The target is cytochrome b562 from Marinomonas spartinae. Its site is a largely helical surface where hydrophobic side chains and glycines are bordered by lysines and arginines.

Target sequence: MSKRFLLTSLAVLAFTGSSLAQAGCDGSPLPDYMHHIKDELRAVSSDIKSGDNQAAAEGVSKIITLFKKSREETPYLFKEENLQGAELAKKEKAYQGVVDDTIGVFKSLETALKANDMAQVKTLLGKVGQQRKIGHSSFKTSC

The starting design is a 78-residue minibinder: SEEDKQEIFRIAQNLIDLGENILENEEDDEDDEDADELMFKYMELLAAMFDGDPDPEEALELVEELWPKIQKFIAKRQ

Co-folded model of the target and the binder:
Amino acid sequence: MSKRFLLTSLAVLAFTGSSLAQAGCDGSPLPDYMHHIKDELRAVSSDIKSGDNQAAAEGVSKIITLFKKSREETPYLFKEENLQGAELAKKEKAYQGVVDDTIGVFKSLETALKANDMAQVKTLLGKVGQQRKIGHSSFKTSC
Amino acid sequence: SEEDKQEIFRIAQNLIDLGENILENEEDDEDDEDADELMFKYMELLAAMFDGDPDPEEALELVEELWPKIQKFIAKRQ
Repeated sequence: MSKRFLLTSLAVLAFTGSSLAQAGCDGSPLPDYMHHIKDELRAVSSDIKSGDNQAAAEGVSKIITLFKKSREETPYLFKEENLQGAELAKKEKAYQGVVDDTIGVFKSLETALKANDMAQVKTLLGKVGQQRKIGHSSFKTSC
Repeated sequence: SEEDKQEIFRIAQNLIDLGENILENEEDDEDDEDADELMFKYMELLAAMFDGDPDPEEALELVEELWPKIQKFIAKRQ
């Protein structure tokens, strides 16, 4: 039996190549929606900086649309946790609730921008940061 | 390195948290320009950190720009 422990070494090397544990997020549109929200939020910032609060409000309206799309998706985290049945439904409802709260903040931001209420805009941008933190800490993985 | 990348993102989140508190609780006494500069840089970092896969070099640059603005704002309120 001089079959060699070399085969076990090769198997170990092949198994280390199984860094296949990397998240496969290809089926979820949520990362693409978040990337788009990033781009729109940059545009909103630029519009406010140049004094064009009406254009900023239009950008916020696009962000709201992206969150409405996101609301109807299932976070990849729930797939990673292998959630099913009633537990999945409970988590999806919690996710949709956080997205609804976030949409509410952005709707208020849109209204404040249209009214040129910059004190309220600053307050609401702080609340946007809070909603990002809640959403990412609760529903985001490495994707 | 991955460890450095995660440290950058942790610092970025801490500065976003500080910016949130300042913007939500701002008492606007006199100098809107400092508050505006803080708001714009906060928005830039916030936007960069909305991405599902943030760029660590961009995040670090924004952290380095936002931190002095936070410090200046806090110093004026003392």

All structures and effects on binding described here are computed, not measured.

The first candidate mutates binder leucine 46 to isoleucine and glycine 52 to alanine. Leu46, in helix 2, rests against target Leu41, Val128, Gly129 and Arg132, while the loop residue Gly52 hydrogen-bonds through its backbone to target Lys140. Predicted affinity decreases, so the starting design stays. The binder shifts and Ile46 keeps only Gly129, suggesting that branching near the backbone fits poorly here.

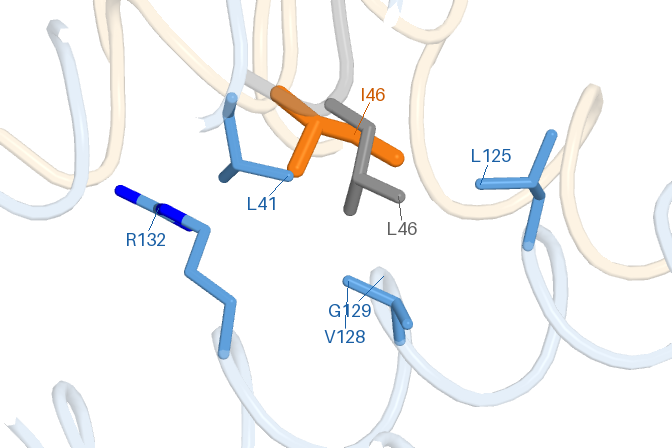
Leucine 46 to isoleucine near target Leu41, Val128 and Gly129, with the old side chain gray, the new one orange and target residues blue. Throughout, dashed lines are the polar contacts of just the one model drawn; the text counts only contacts that most of the models share.

The next candidate pairs glycine 52 to alanine with glutamine 13 to glutamate. Gln13, in helix 1, hydrogen-bonds to target Arg132. This pair ranks higher and becomes the best design so far. Glu13 forms a salt bridge with Arg132, and Ala52 adds target Pro31 while keeping its backbone bond. Either gain could contribute, since neither mutation is tested alone.

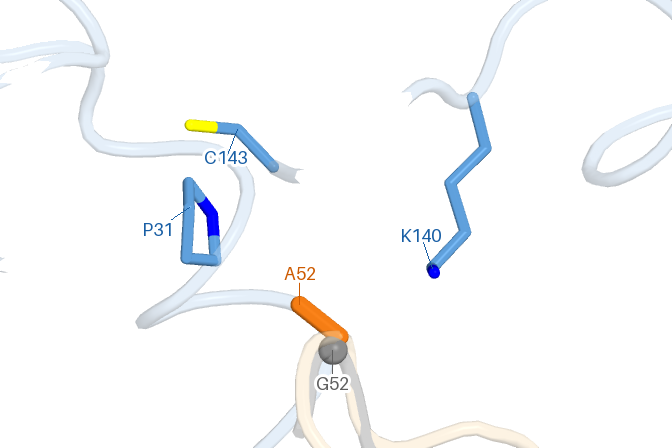
Glycine 52 to alanine near target Pro31 and Lys140.

Glutamate 20 to aspartate, leucine 23 to tyrosine and glutamate 58 to asparagine come together. In helix 1, Glu20 contacts target Gly126, Gly129, Gln130 and Lys133, and Leu23 meets Lys122; Glu58, in helix 3, pairs with target Lys38 and Arg42. The modelled interface deteriorates. Asp20 retains only Gly126, Tyr23 still meets Lys122, and Asn58 loses the salt bridges, one possible cause among these changes.

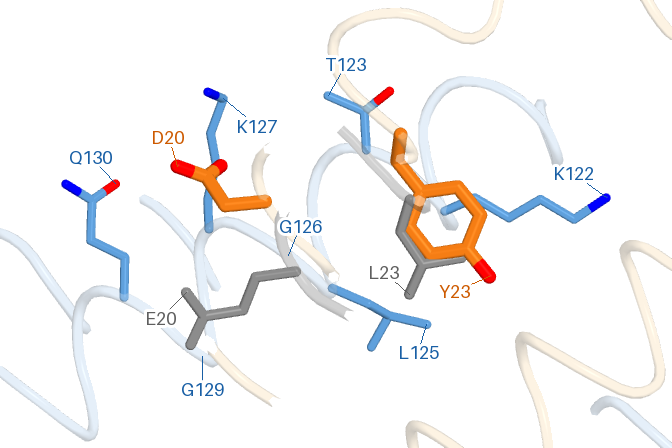
Glutamate 20 to aspartate and leucine 23 to tyrosine near target Lys122, Gly126 and Gln130.

Methionine 39 to tryptophan alters a helix 2 residue lying against target Met118, Lys122 and Leu125. Predicted affinity decreases sharply. Trp39 keeps those neighbours and adds Ile48, but binder Leu23 loses target Lys122 and binder Phe50 loses target Phe67. The bulky ring may disturb how the surrounding residues settle.

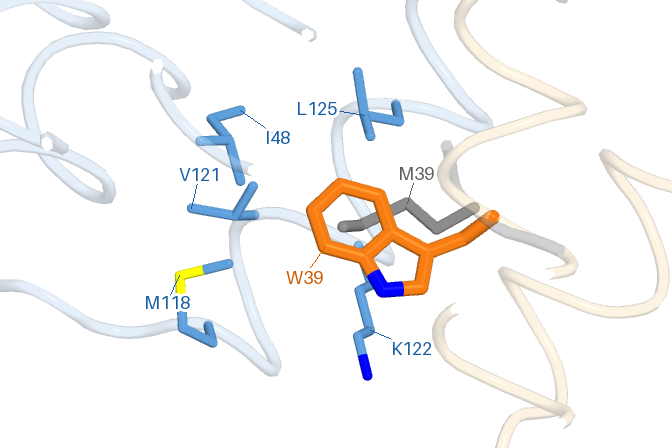
Methionine 39 to tryptophan near target Ile48, Met118, Lys122 and Leu125.

Another candidate mutates leucine 46 to glutamate and aspartate 51 to valine. Leu46 covers the patch around target Leu41 and Val128; Asp51, in the loop, hydrogen-bonds to target His35 and touches Lys38. It ranks far lower. The binder docks differently, with Glu46 at target Ile48 and Lys49, and Val51 at Met118 and Ala119. The cost of burying a charge at position 46 is a likely reason.

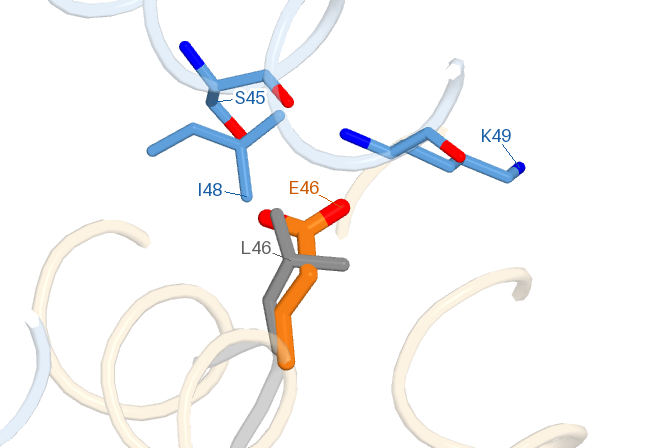
Leucine 46 to glutamate near target Ile48 and Lys49, with the old binder overlaid on the new pose.

Aspartate 17 to glutamine is tried with phenylalanine 50 to leucine. Asp17, in helix 1, pairs with target Lys133, while Phe50, in helix 2, nestles among target Ile37, Leu41, Phe67, Val128 and Arg132. The combination is predicted to be harmful. In a different binding arrangement, Gln17 has no lasting partner and Leu50 meets target Ile48 and Met118. Leucine may be too small for the ring's pocket.

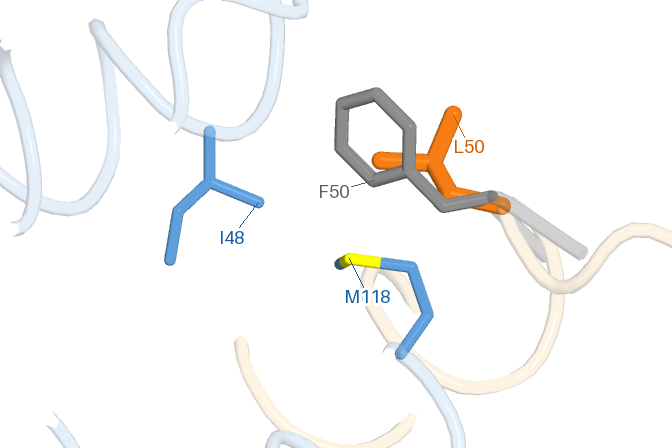
Phenylalanine 50 to leucine near target Ile48 and Met118, with the old binder overlaid on the new pose.

Next come isoleucine 16 to tyrosine and aspartate 51 to alanine. Ile16, in helix 1, only grazes target Arg132, and Asp51 contacts target His35 and Lys38. The modelled interface deteriorates greatly. The binder moves, taking Tyr16 to target Lys49 and Ala51 to the edge of Met118. Added bulk at position 16 or the lost His35 bond could be responsible.

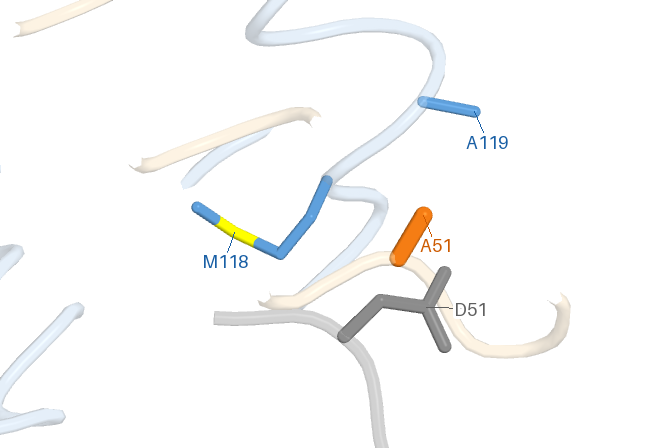
Aspartate 51 to alanine near target Met118 and Ala119, with the old binder overlaid on the new pose.

Glutamate 20 to alanine shortens a side chain that lies over target Gly126 and Gly129, hydrogen-bonds to the Gln130 backbone and pairs with Lys133. Predicted affinity increases, and the mutation is carried forward. Ala20 touches only Gly126, so its contacts do not explain the gain. Alanine favors helices and avoids burying a charge, possible advantages that the earlier aspartate lacks.

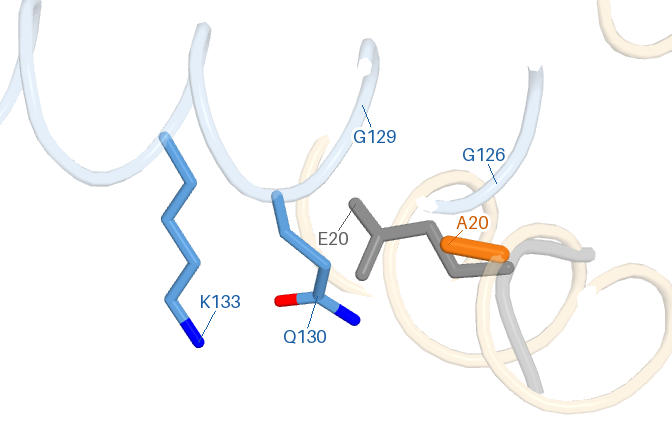
Glutamate 20 to alanine near target Gly126, Gly129, Gln130 and Lys133.

Glutamate 58 to aspartate changes the acid that bridges target Lys38 and Arg42. It is predicted to be harmless, but is not kept. Asp58 reaches only Arg42, while binder Asp51 picks up a salt bridge with Lys38, which may compensate.

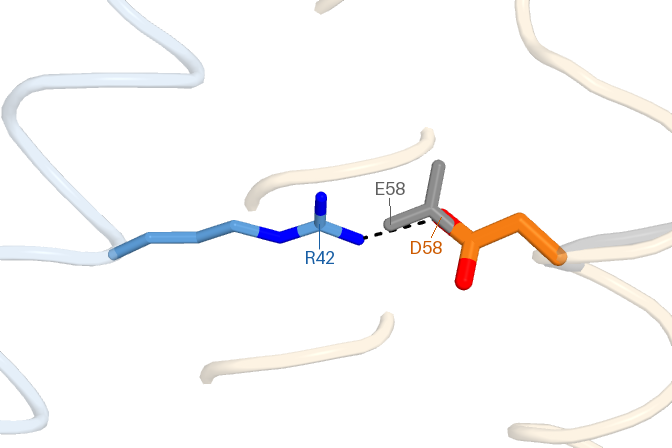
Glutamate 58 to aspartate near target Arg42, with the old binder overlaid on the new pose.

In helix 1, glutamate 24 to glutamine neutralizes a residue that touches target Gly126 and Lys127 and hydrogen-bonds to Gln130. Predicted affinity is about the same, and Glu24 stays. Gln24 keeps the surface contacts without the hydrogen bond, suggesting that neither bond nor charge matters much.

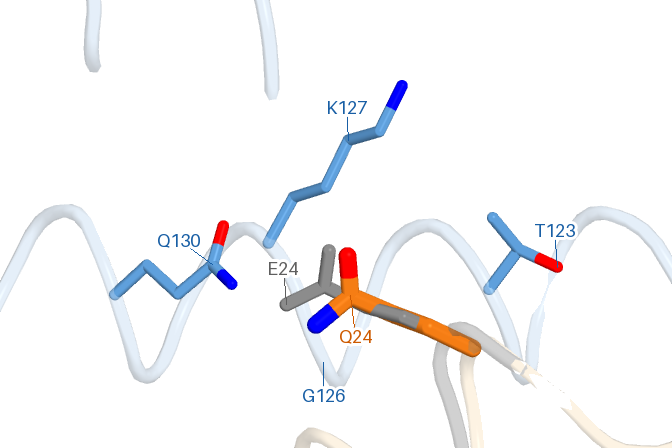
Glutamate 24 to glutamine near target Gly126, Lys127 and Gln130.

Aspartate 17 to tryptophan accompanies methionine 39 to asparagine. Asp17 pairs with target Lys133, and Met39 spans target Met118, Lys122 and Leu125. This candidate ranks lower. Trp17 merely brushes target Gln130, and Asn39 hardly reaches Lys122 and Leu125. Losing methionine's hydrophobic contact is a plausible cause.

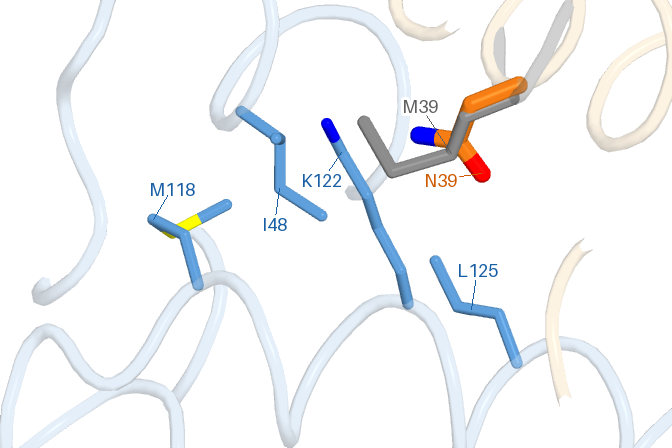
Methionine 39 to asparagine near target Met118, Lys122 and Leu125.

Methionine 43 to tyrosine replaces a helix 2 residue seated against target Val44, Ser45, Ile48 and Leu125. The mutation is predicted to be harmful. Tyr43 hydrogen-bonds to the backbone of target Leu41 but leaves Ile48, and binder Met39 and Leu46 lose target Met118 and Leu41, respectively. The rigid ring probably fits less well than flexible methionine.

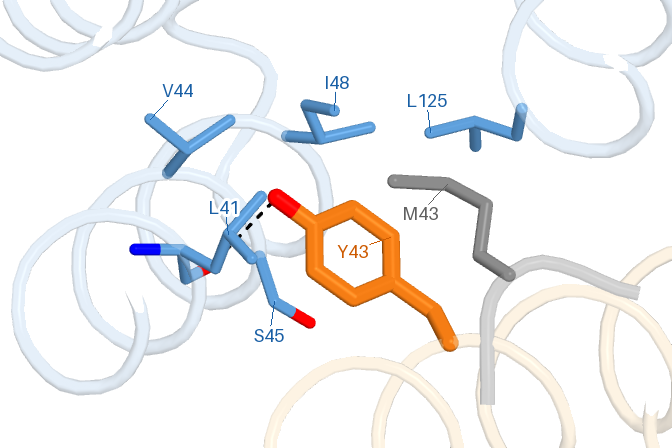
Methionine 43 to tyrosine near target Leu41, Val44, Ile48 and Leu125.

In the loop, aspartate 51 to valine joins alanine 52 to tryptophan. Asp51 contacts target His35 and Lys38, and Ala52 meets target Pro31 and Lys140. The candidate ranks about level with the best design so far, which stays. Val51 keeps its neighbours, and Trp52 extends to target Leu30, Met34, His136 and Thr141. Binder Leu46, however, loses target Leu41 and Gly129, perhaps offsetting the added surface.

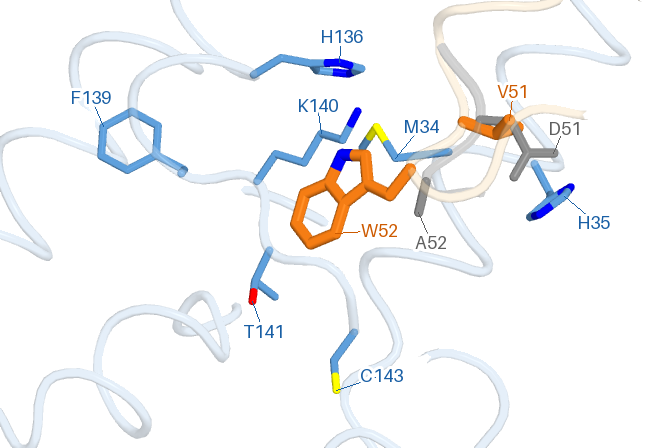
Aspartate 51 to valine and alanine 52 to tryptophan near target His35, His136 and Lys140, with the old binder overlaid on the new pose.

Glutamate 13 to tryptophan, methionine 39 to glutamate and phenylalanine 40 to aspartate are combined. Glu13 pairs with target Arg132, Met39 spans target Met118, Lys122 and Leu125, and neighbouring Phe40 covers target Ile48 and Lys49. Predicted affinity decreases steeply. Trp13 lies along target Arg132, Lys133 and His136, while Glu39 and Asp40 pair with Lys122 and Lys49. Binder Met43 loses target Val44 and Ile48, and the new salt bridges seem a poor substitute for hydrophobic contact.

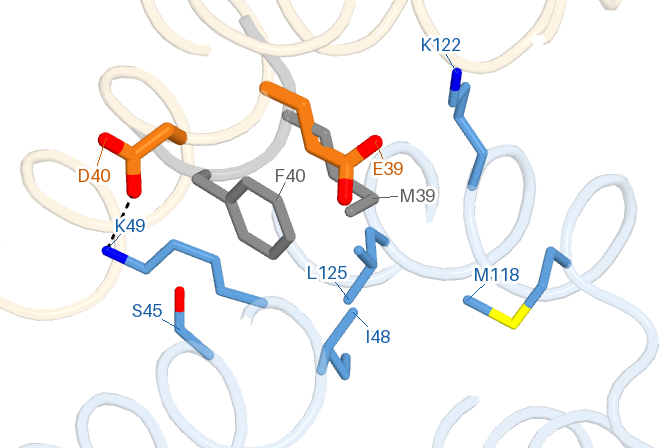
Methionine 39 to glutamate and phenylalanine 40 to aspartate near target Ile48, Lys49 and Lys122.

Aspartate 17 to leucine replaces the salt-bridge partner of target Lys133. Predicted affinity holds roughly steady, and Asp17 is retained. Leu17 still leans on Lys133, so nonpolar contact may stand in for charge pairing. This suggests that the earlier candidates mutating position 17 suffer mainly from their changes at 50 and 39.

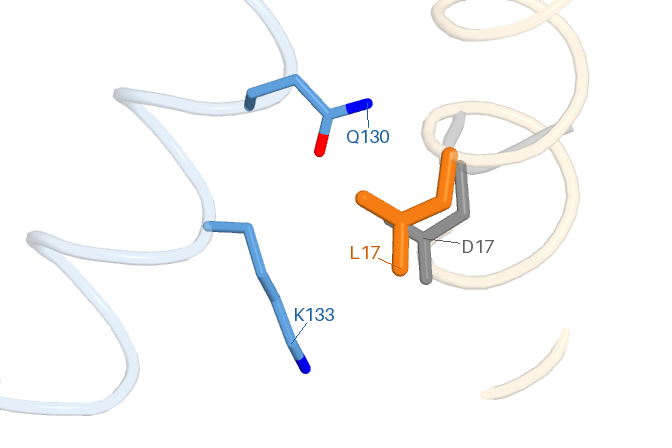
Aspartate 17 to leucine near target Gln130 and Lys133.

A further candidate mutates glutamate 24 to methionine, glutamate 27 to alanine and phenylalanine 40 to leucine. Glu24 contacts target Gly126, Lys127 and Gln130, the loop residue Glu27 has no consistent partner, and Phe40 covers target Ile48 and Lys49. The modelled interface improves, and all three are kept. Met24 adds target Thr123, Ala27 skims Lys122, and Leu40 preserves the ring's contacts. Methionine's wider nonpolar reach may help, though its effect is not isolated.

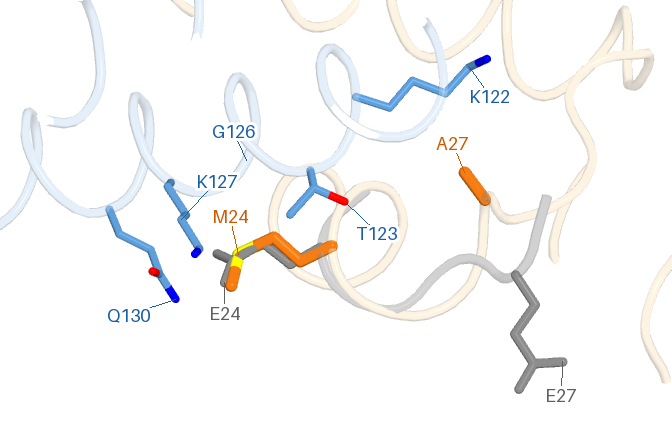
Glutamate 24 to methionine and glutamate 27 to alanine near target Lys122, Thr123 and Lys127.

This candidate is the best overall, ranking far higher than the start, with a confidently predicted interface. It carries Glu13, Ala20, Met24, Ala27, Leu40 and Ala52.

Final sequence: SEEDKQEIFRIAENLIDLGANILMNEADDEDDEDADELMLKYMELLAAMFDADPDPEEALELVEELWPKIQKFIAKRQ

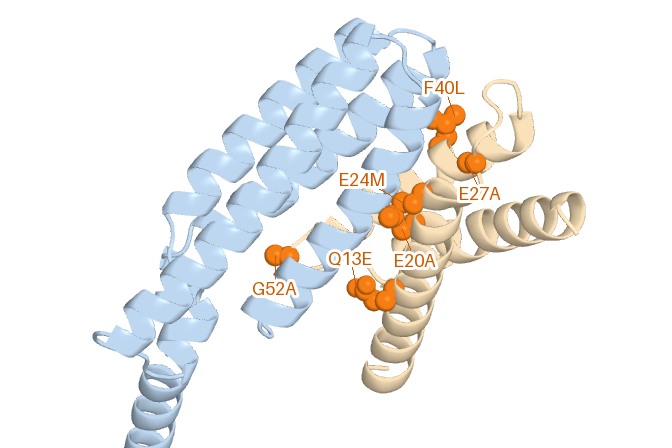
The final complex, with the target pale blue, the binder pale orange and side chains that differ from the start as orange spheres.

The predictions favor a binder whose helix 2 presents a closely fitted hydrophobic face: flexible Met39 and Met43 around target Leu125, a nonpolar residue at 40, Leu46 over target Leu41 and Val128, and aromatic Phe50 reaching target Phe67. On helix 1, they favor small Ala20 against target Gly126 and accommodate Met24 beside it. Acids at binder positions 13, 36 and 58 complement target Arg132, Lys122 and Lys38 at the rim, while position 17 and the loop at 51 and 52 tolerate some variety. The changes to avoid, several seen only in combination, are large rings at 39 or 43, polar or charged residues on the hydrophobic face, isoleucine at 46 and a smaller side chain at 50.